Design review of a nanobody against a RelE/StbE family toxin

The target is an addiction module toxin of the RelE/StbE family from Bacillaceae, and the sequence used may be a single domain of it. The site is a largely helical face beside a strand near the N-terminus, where nonpolar patches lie among acidic side chains. All structures and outcomes here come from computation, and none was measured in an experiment.

Target sequence: MVELRWSLLAAEDLENICLYIEKDSGRYARIIAQEIVGMVDSIPAFPYSGRMVPKYNSEFIREKIIKSYRVIYRIHEEYIEVVRILHQSKQLKDNLEE

Starting nanobody, 125 residues: QVQLVESGGGLVQTGGSLRLSCAASGRTFFLYAFGWFRQAPGKEREFVSSISPFDGRTFYANSVKGRFTISRDNAKNTVYLQMNSLKAEDTAVYYCAASRGFGRRLTSLEDYDYWGQGTQVTVSS

Here is the predicted structure of the unmutated complex.
Amino acid sequence: MVELRWSLLAAEDLENICLYIEKDSGRYARIIAQEIVGMVDSIPAFPYSGRMVPKYNSEFIREKIIKSYRVIYRIHEEYIEVVRILHQSKQLKDNLEE
Amino acid sequence: QVQLVESGGGLVQTGGSLRLSCAASGRTFFLYAFGWFRQAPGKEREFVSSISPFDGRTFYANSVKGRFTISRDNAKNTVYLQMNSLKAEDTAVYYCAASRGFGRRLTSLEDYDYWGQGTQVTVSS
Repeated sequence: MVELRWSLLAAEDLENICLYIEKDSGRYARIIAQEIVGMVDSIPAFPYSGRMVPKYNSEFIREKIIKSYRVIYRIHEEYIEVVRILHQSKQLKDNLEE
Repeated sequence: QVQLVESGGGLVQTGGSLRLSCAASGRTFFLYAFGWFRQAPGKEREFVSSISPFDGRTFYANSVKGRFTISRDNAKNTVYLQMNSLKAEDTAVYYCAASRGFGRRLTSLEDYDYWGQGTQVTVSS
């Protein structure tokens, strides 16, 4: 099975999402984190099932949506990298740096 | 952004038991994977055990499997290492470590972003 890796930015994104939600509900923050991680863990089984992200015009940069969050990942030869986790209303900056 | 403080080390006889604790500071303990590593004099720091966030999946080095148990208590922001049937070869400084990266391999030094200062465990006959 293809290895899954989280970029530092994606880990920070999830942490910030959880910190934001914790202001209202620690339980919900945990639930959302578990759902996002669970969906991410499923990506290696069908890497190309996510949509291409039009901005990058690459079949190797894909996204999946869970609740209000976009999970953006890059497909490499030997691993898949989760690059960002963004709220649906938030635009991508131009940096998909490693 | 996460500080880790180990405790519970000490001198123990062969065959005895010891429980190490790792108190973690920070807001989002539940998001981190944690690991225990150890370093004996003159040797490299080696993996002992790790525990994933959420589902609490655990991993163990072959040399400690069946004798050591890692656990976490999200309510207390604390990670534990229960060490049973201790041997002289278990003598080392034990380090707690935390990782922000989900899905990383949890057995390598490079997988961990934050480290404690260590606690000494000495097993004597």

Residues are numbered sequentially along each chain, without an antibody numbering scheme. In the starting model, the binder's CDR1 lies across the target's L14, E15, C18 and L19 and reaches A29, R30 and A33. CDR2 meets the stretch from A33 to V37, and CDR3 reaches W6, E12 and E15. Each variant is made from the best design so far and compared with it, and every edit is to the binder.

The first variant is L31->Q, in CDR1, where the leucine rests against the target's L14, E15 and C18. The edit is predicted to be damaging and is not kept. No reliable binding arrangement emerges, so the glutamine's contacts are unknown. A polar amide is probably a poor substitute for leucine next to the nonpolar L14 and C18.

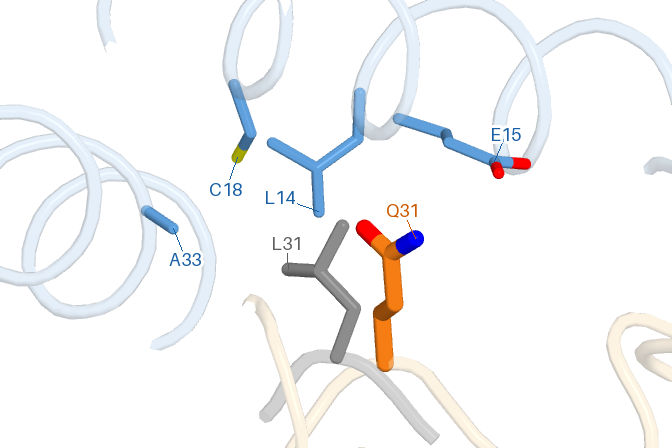
L31->Q is shown near the target's L14, E15, C18 and A33, with the old side chain in gray, the new one in orange and target residues in blue. Here and below, any dashes link polar atoms that lie close in one sampled model; the text follows the consensus of the predictions, so the two can differ.

F30->I/R100->N/F102->M spans CDR1 and CDR3. The binder's F30 lies against the target's C18, A29, R30 and A33, its R100 forms salt bridges with E12 and E15, and its F102 touches W6. The modelled interface deteriorates, and the nanobody can no longer be placed with confidence. Two aromatic rings and a complementary charge disappear together, so the loss cannot be assigned to one edit.

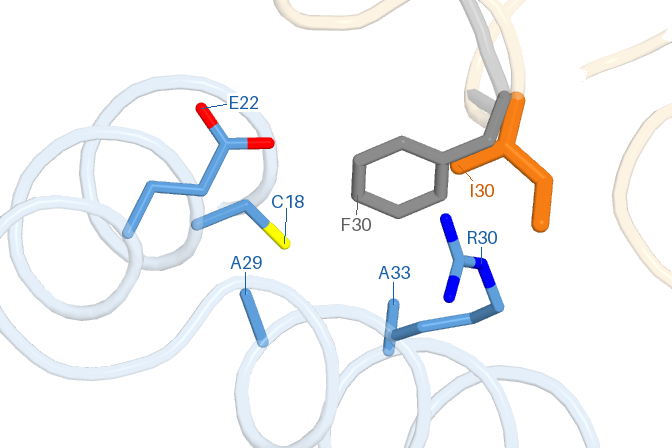
F30->I is laid onto the earlier design's pose, with the target's C18, E22, A29, R30 and A33.

T28->N changes a CDR1 threonine that hydrogen bonds to the target's E15 and touches L19. The edit is predicted to be tolerated, without a gain, and the starting design stays. The asparagine bonds to the backbone of E15 and lacks the L19 contact. One small polar group seems to serve about as well as another here.

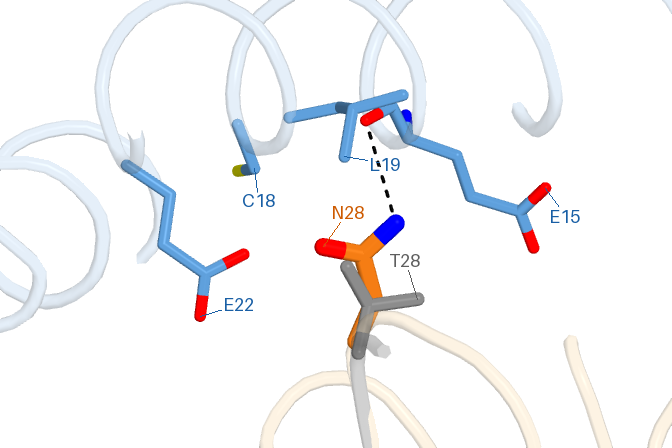
T28->N is shown beside the target's E15, C18, L19 and E22.

L31->D/F54->M/F102->L alters all three loops. L31 sits on the target's L14, E15 and C18, F54 in CDR2 covers A33, Q34 and V37, and F102 meets W6. The predicted effect is negative, with no dependable model of the complex. Aspartate would bring a negative charge close to the target's E15, which is a plausible cause, but the other edits may contribute.

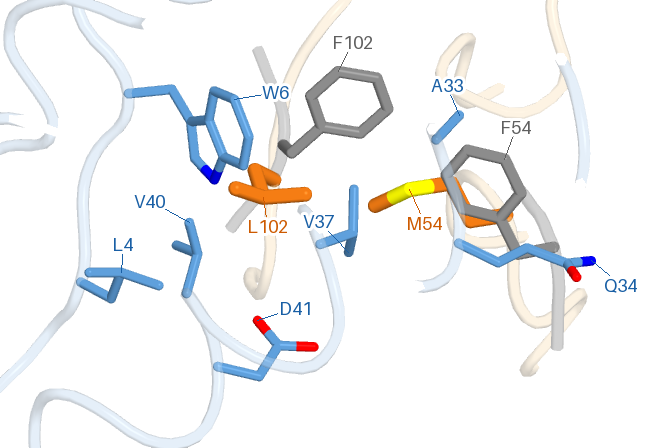
F54->M/F102->L is overlaid on the earlier design's pose, among the target's L4, W6, A33, Q34, V37, V40 and D41.

F102->D changes only the CDR3 phenylalanine that lies against the target's W6. It is expected to hurt, and again the binding arrangement becomes uncertain. A short, charged side chain offers little to a tryptophan ring and is costly to shield from water, which suggests that this position needs nonpolar bulk.

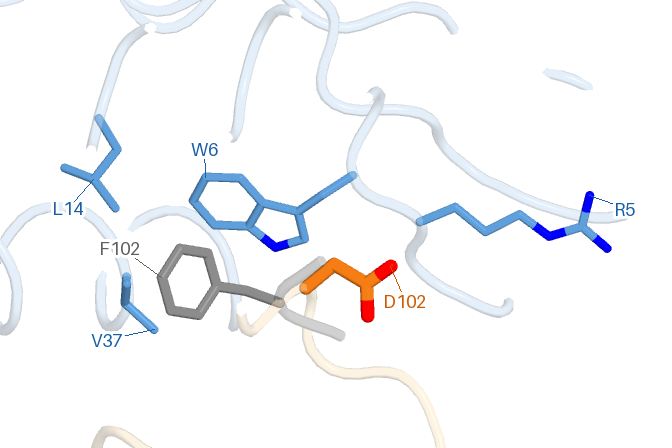
F102->D is placed on the earlier design's pose near the target's R5, W6, L14 and V37.

L31->K returns to the leucine on the target's L14, E15 and C18. The modelled interface deteriorates, and no trustworthy placement is found. Lysine could in principle pair with E15, but any such attraction appears insufficient. Together with the glutamine result, this points to a mainly hydrophobic role for position 31.

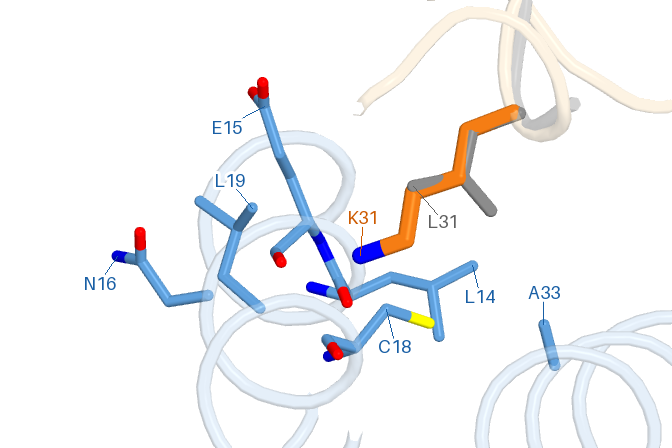
L31->K is superimposed on the earlier design's pose, with the target's L14, E15, N16, C18, L19 and A33.

F30->W/L31->V/R100->Y replaces the phenylalanine on the target's C18, A29, R30 and A33, the leucine on L14, E15 and C18, and the arginine paired with E12 and E15. The combination is predicted to be damaging and yields no convincing complex. Tryptophan may be too large, valine may be too short, and tyrosine cannot form the salt bridges, but these possibilities are not separated.

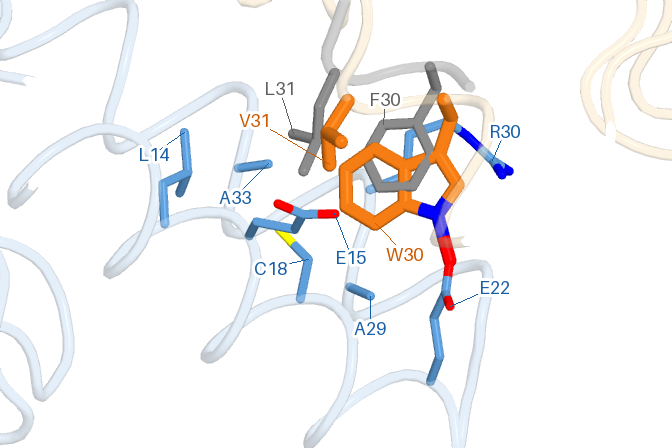
F30->W/L31->V is shown with the target's L14, E15, C18, E22, A29, R30 and A33.

R27->V edits a CDR1 arginine that leans on the target's L19. The predicted effect is neutral, and the edit is not adopted. Valine makes no lasting contact with the target, so the arginine's contact with L19 probably contributes little in this design.

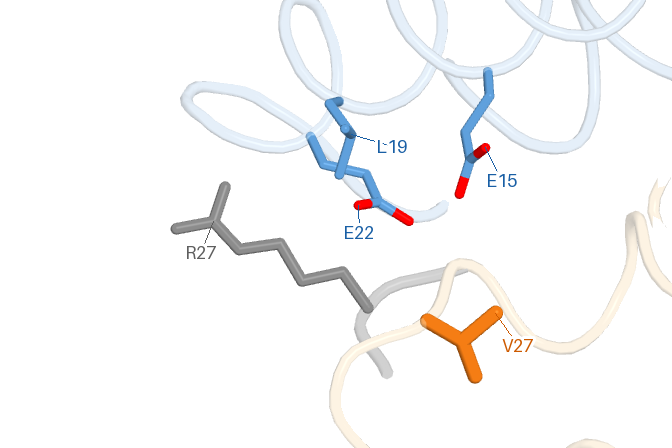
R27->V is shown near the target's E15, L19 and E22.

R27->N puts a small amide in place of the same arginine beside L19. This is predicted to be tolerated but no improvement, so the starting design remains the best design so far. The asparagine touches the target's E22 instead. Position 27 appears peripheral, since quite different side chains give similar results.

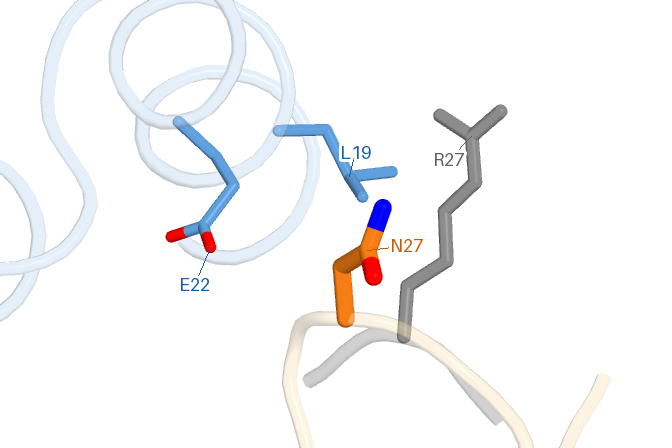
R27->N is drawn with the target's L19 and E22.

F30->Y adds a hydroxyl to the ring that lies against the target's C18, A29, R30 and A33. The edit is predicted to be advantageous and is carried forward. The tyrosine touches C18, E22 and R30 and hydrogen bonds to E22, while the binder's R27 gains a salt bridge to that same glutamate. The likely benefit is that the ring keeps much of its packing while its polar tip engages a nearby acid.

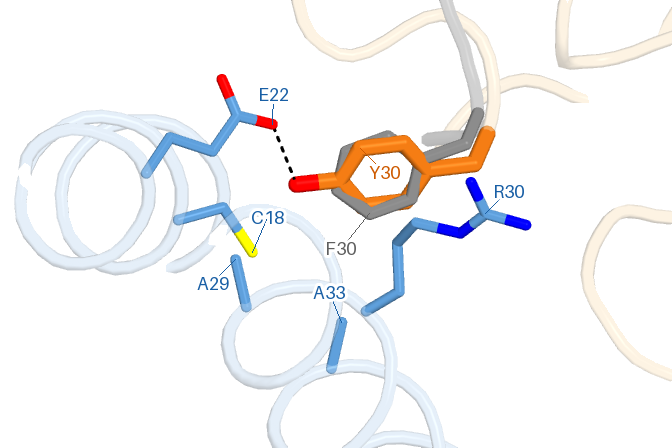
F30->Y is shown among the target's C18, E22, A29, R30 and A33.

T28->L/R104->T changes the CDR1 threonine that bonds to the target's E15 and touches E15 and L19, along with a CDR3 arginine that has no stable target contact. The modelled interface improves, and both edits are kept. L28 gives up the hydrogen bond and lies against E15, C18 and L19, while the binder's Y30 loses its packing against E22. T104 has no stable contact either. Wider nonpolar coverage by leucine is a reasonable explanation, although an indirect effect from position 104 cannot be excluded.

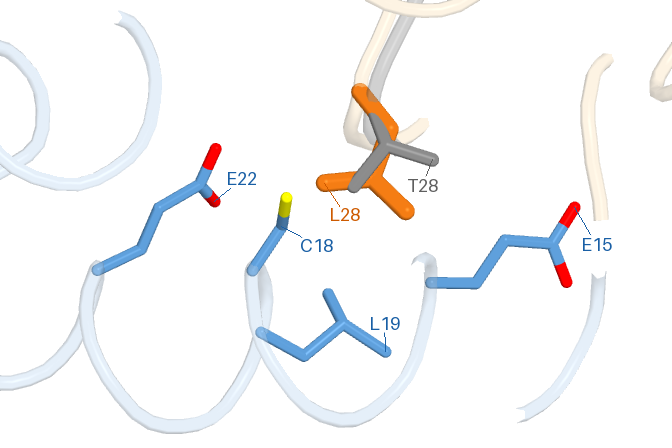
T28->L is shown against the target's E15, C18, L19 and E22.

S52->R/D55->N/G103->D changes two CDR2 residues and one in CDR3, none of which holds a steady contact with the target. The predicted effect is positive, and this becomes the best design so far. R52 forms a salt bridge with the target's D41, which N55 only grazes. D103 rests against R5 and hydrogen bonds to the backbone of W6. Elsewhere, the binder's T104 now meets E3, R100 lies against E15 and Y30 regains its packing on E22, while L28 and Y30 lose contact with C18, and F102 with L14.

The charges offer a likely explanation: an arginine arrives and an acid leaves near the target's D41, and an aspartate arrives beside its R5. CDR3 also now follows the target's strand, with T104 hydrogen bonded to the backbone of L4. No single edit can be credited.

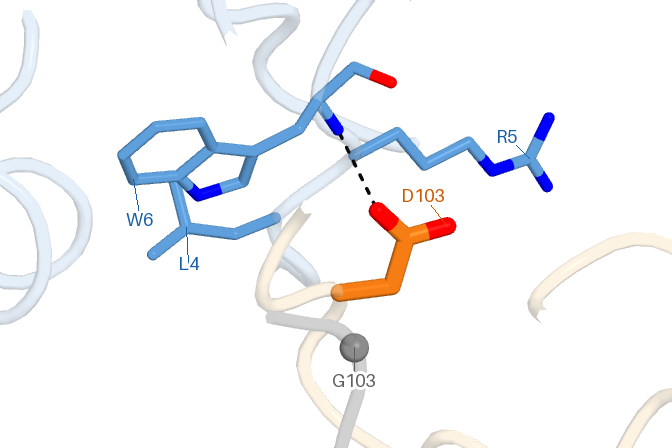
G103->D is shown beside the target's L4, R5 and W6.

F54->Q/T104->S changes the phenylalanine over the target's A33, Q34 and V37, and the threonine that touches E3 and bonds to L4. The pair is predicted to be severely damaging and is dropped. Q54 retains Q34 and V37 but loses A33, and S104 only brushes E3 and L4, without the hydrogen bonds. The binder's Y30 picks up C18 and A33, while R100 loses its packing against E15. Both the helix contact and the strand pairing seem to suffer, and either could explain the decline.

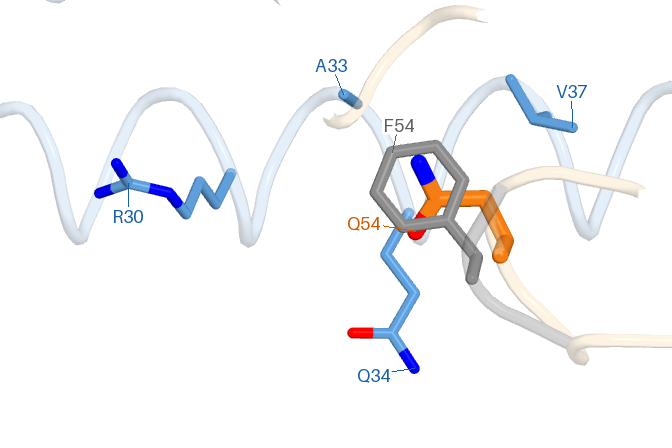
F54->Q is shown with the target's R30, A33, Q34 and V37.

L28->S/L31->W replaces the CDR1 leucines, one touching the target's E15 and L19 and the other L14, E15 and C18. The modelled interface deteriorates sharply, leaving no reliable placement. Position 28 accepted small polar residues earlier, so crowding by tryptophan at 31 is the stronger suspect, though neither edit is tested alone.

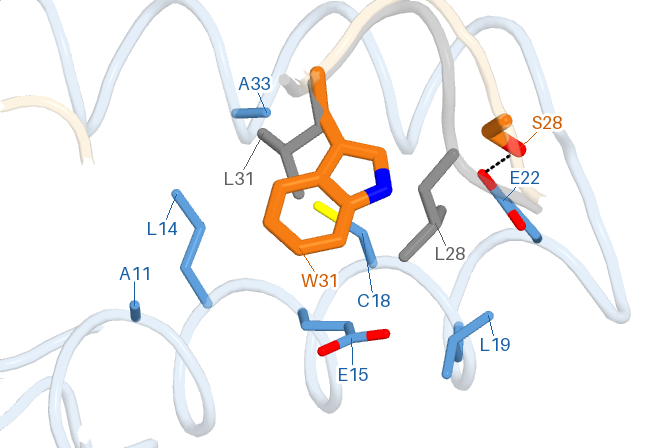
L28->S/L31->W is drawn with the target's A11, L14, E15, C18, L19, E22 and A33.

F54->I/S99->T/T104->S alters the ring on the target's A33, Q34 and V37, a CDR3 serine with no steady contact, and the threonine at E3 and L4. It is expected to hurt badly. I54 reaches the same residues as phenylalanine, T99 stays out of contact, and S104 keeps the bonds to L4 but loses E3. The binder's Y32 loses its hydrogen bond to E15, and R100 loses its salt bridge to E12 and its packing against E15. New contacts from Y30 to C18 and F102 to L14 do not compensate. A shift away from the acidic patch may be responsible, but its source is unclear.

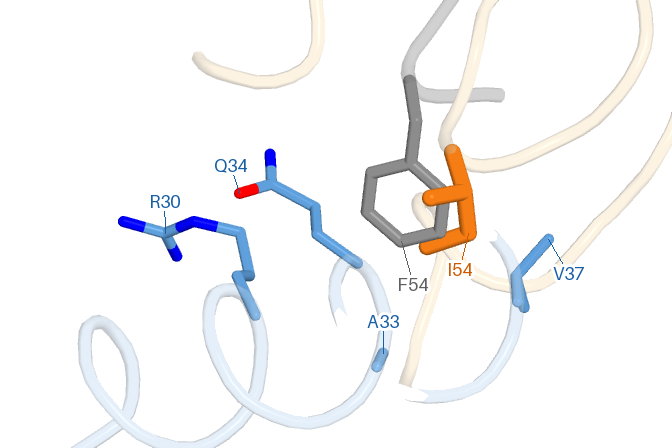
F54->I is shown against the target's R30, A33, Q34 and V37.

F54->I/D103->G pairs that replacement of the ring on A33, Q34 and V37 with removal of the aspartate that touches the target's R5 and bonds to W6. The predicted effect is strongly negative. I54 again keeps its neighbours, whereas G103 makes only a faint contact with L4. The binder's Y30 and R100 lose packing against E22 and E15 respectively, and F102 gains L14. Losing the aspartate's hold on the strand could account for this. However, every variant that replaces F54 fares poorly, so a broad, flat ring may matter even when a substitute touches the same residues.

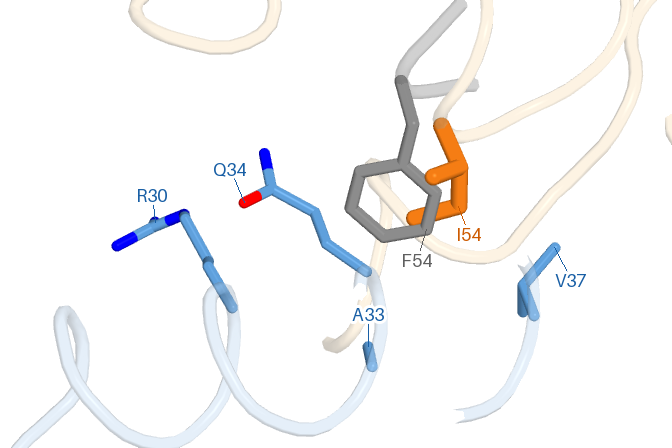
F54->I is drawn in this variant with the target's R30, A33, Q34 and V37.

F102->M changes the CDR3 ring that now lies against the target's W6 and V37. The edit is expected to help and is kept. Methionine preserves both contacts and adds a hydrogen bond from its backbone to W6. The binder's Y30 regains C18, while R100 loses its packing against E15 but keeps its salt bridges. A flexible nonpolar chain may let the loop settle closer to the strand. The same edit appeared earlier with F30->I/R100->N, in a different background, which shows how an unfavorable combination can contain a useful edit.

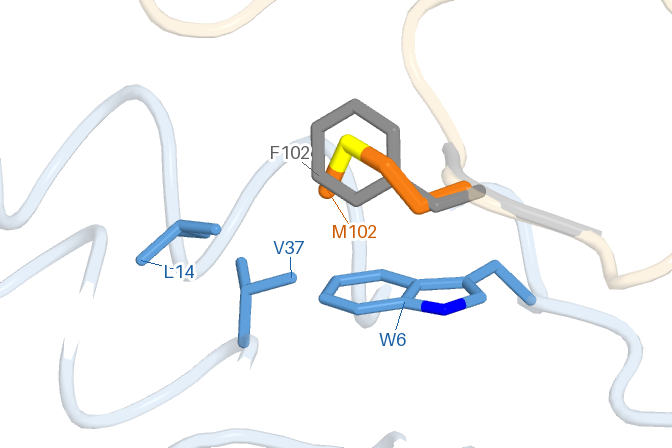
F102->M is shown near the target's W6, L14 and V37.

Y30->L replaces the tyrosine that touches the target's C18, E22 and R30 and hydrogen bonds to E22. It is predicted to be damaging, and tyrosine stays. Leucine contacts only R30. The binder's R27 also loses L19, and Y32 loses both its bond to E15 and its packing there. Leucine lacks the reach and the hydroxyl of tyrosine, and the wider losses suggest that the ring helps seat all of CDR1.

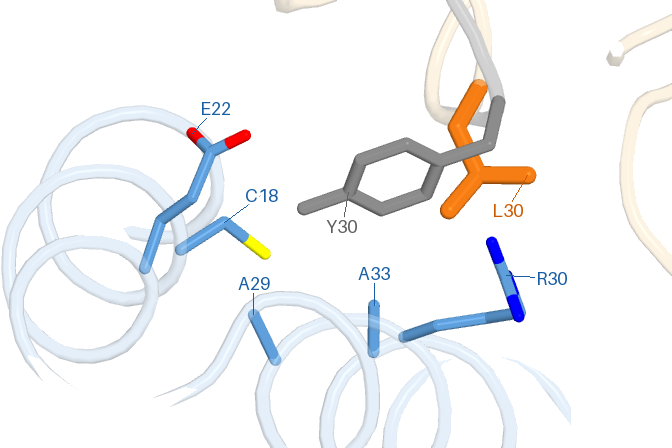
Y30->L is shown with the target's C18, E22, A29, R30 and A33.

The best design overall carries T28->L/F30->Y/S52->R/D55->N/F102->M/G103->D/R104->T. Its interface is confidently modelled and is predicted to be far better than that of the starting nanobody.

Final sequence: QVQLVESGGGLVQTGGSLRLSCAASGRLFYLYAFGWFRQAPGKEREFVSSIRPFNGRTFYANSVKGRFTISRDNAKNTVYLQMNSLKAEDTAVYYCAASRGMDTRLTSLEDYDYWGQGTQVTVSS

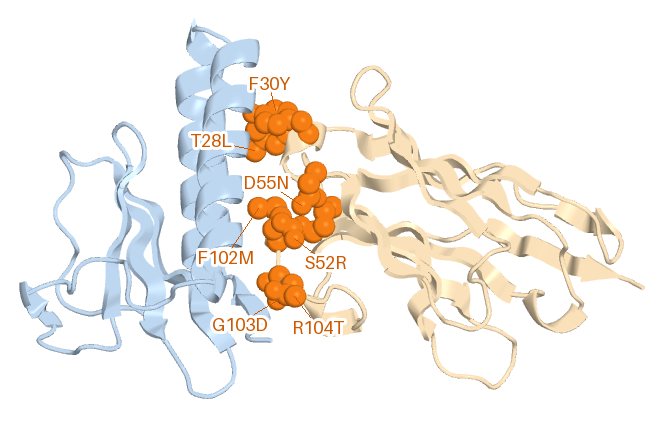
The whole final complex is shown with the target in pale blue, the binder in pale orange and the side chains that differ from the start as orange spheres.

The predictions favor a binder that covers this target's nonpolar patches and matches the charges around them. The clearest preferences, each supported by single edits, are leucine at binder position 31 against the target's L14 and C18, tyrosine at 30 reaching E22, and a nonpolar residue at 102 against W6 and V37, with methionine the best tried. Position 27 looks permissive in the starting design, although its arginine later pairs with E22.

With less direct support, the models favor leucine at 28 on L19, phenylalanine at 54 over A33, Q34 and V37, and arginines at 52 and 100 facing the target's D41 and its E12 and E15. The binder's Y32 also bonds to E15. Along the strand from E3 to W6, they favor D103 and T104 hydrogen bonded to the target's backbone, with the binder's R105 beside E3. They disfavor polar or charged residues at 31, an acid at 102 and loss of the ring at 30, and they give reason for caution about changing the size of residue 31, replacing F54 or R100, or trimming the side chains at 103 and 104.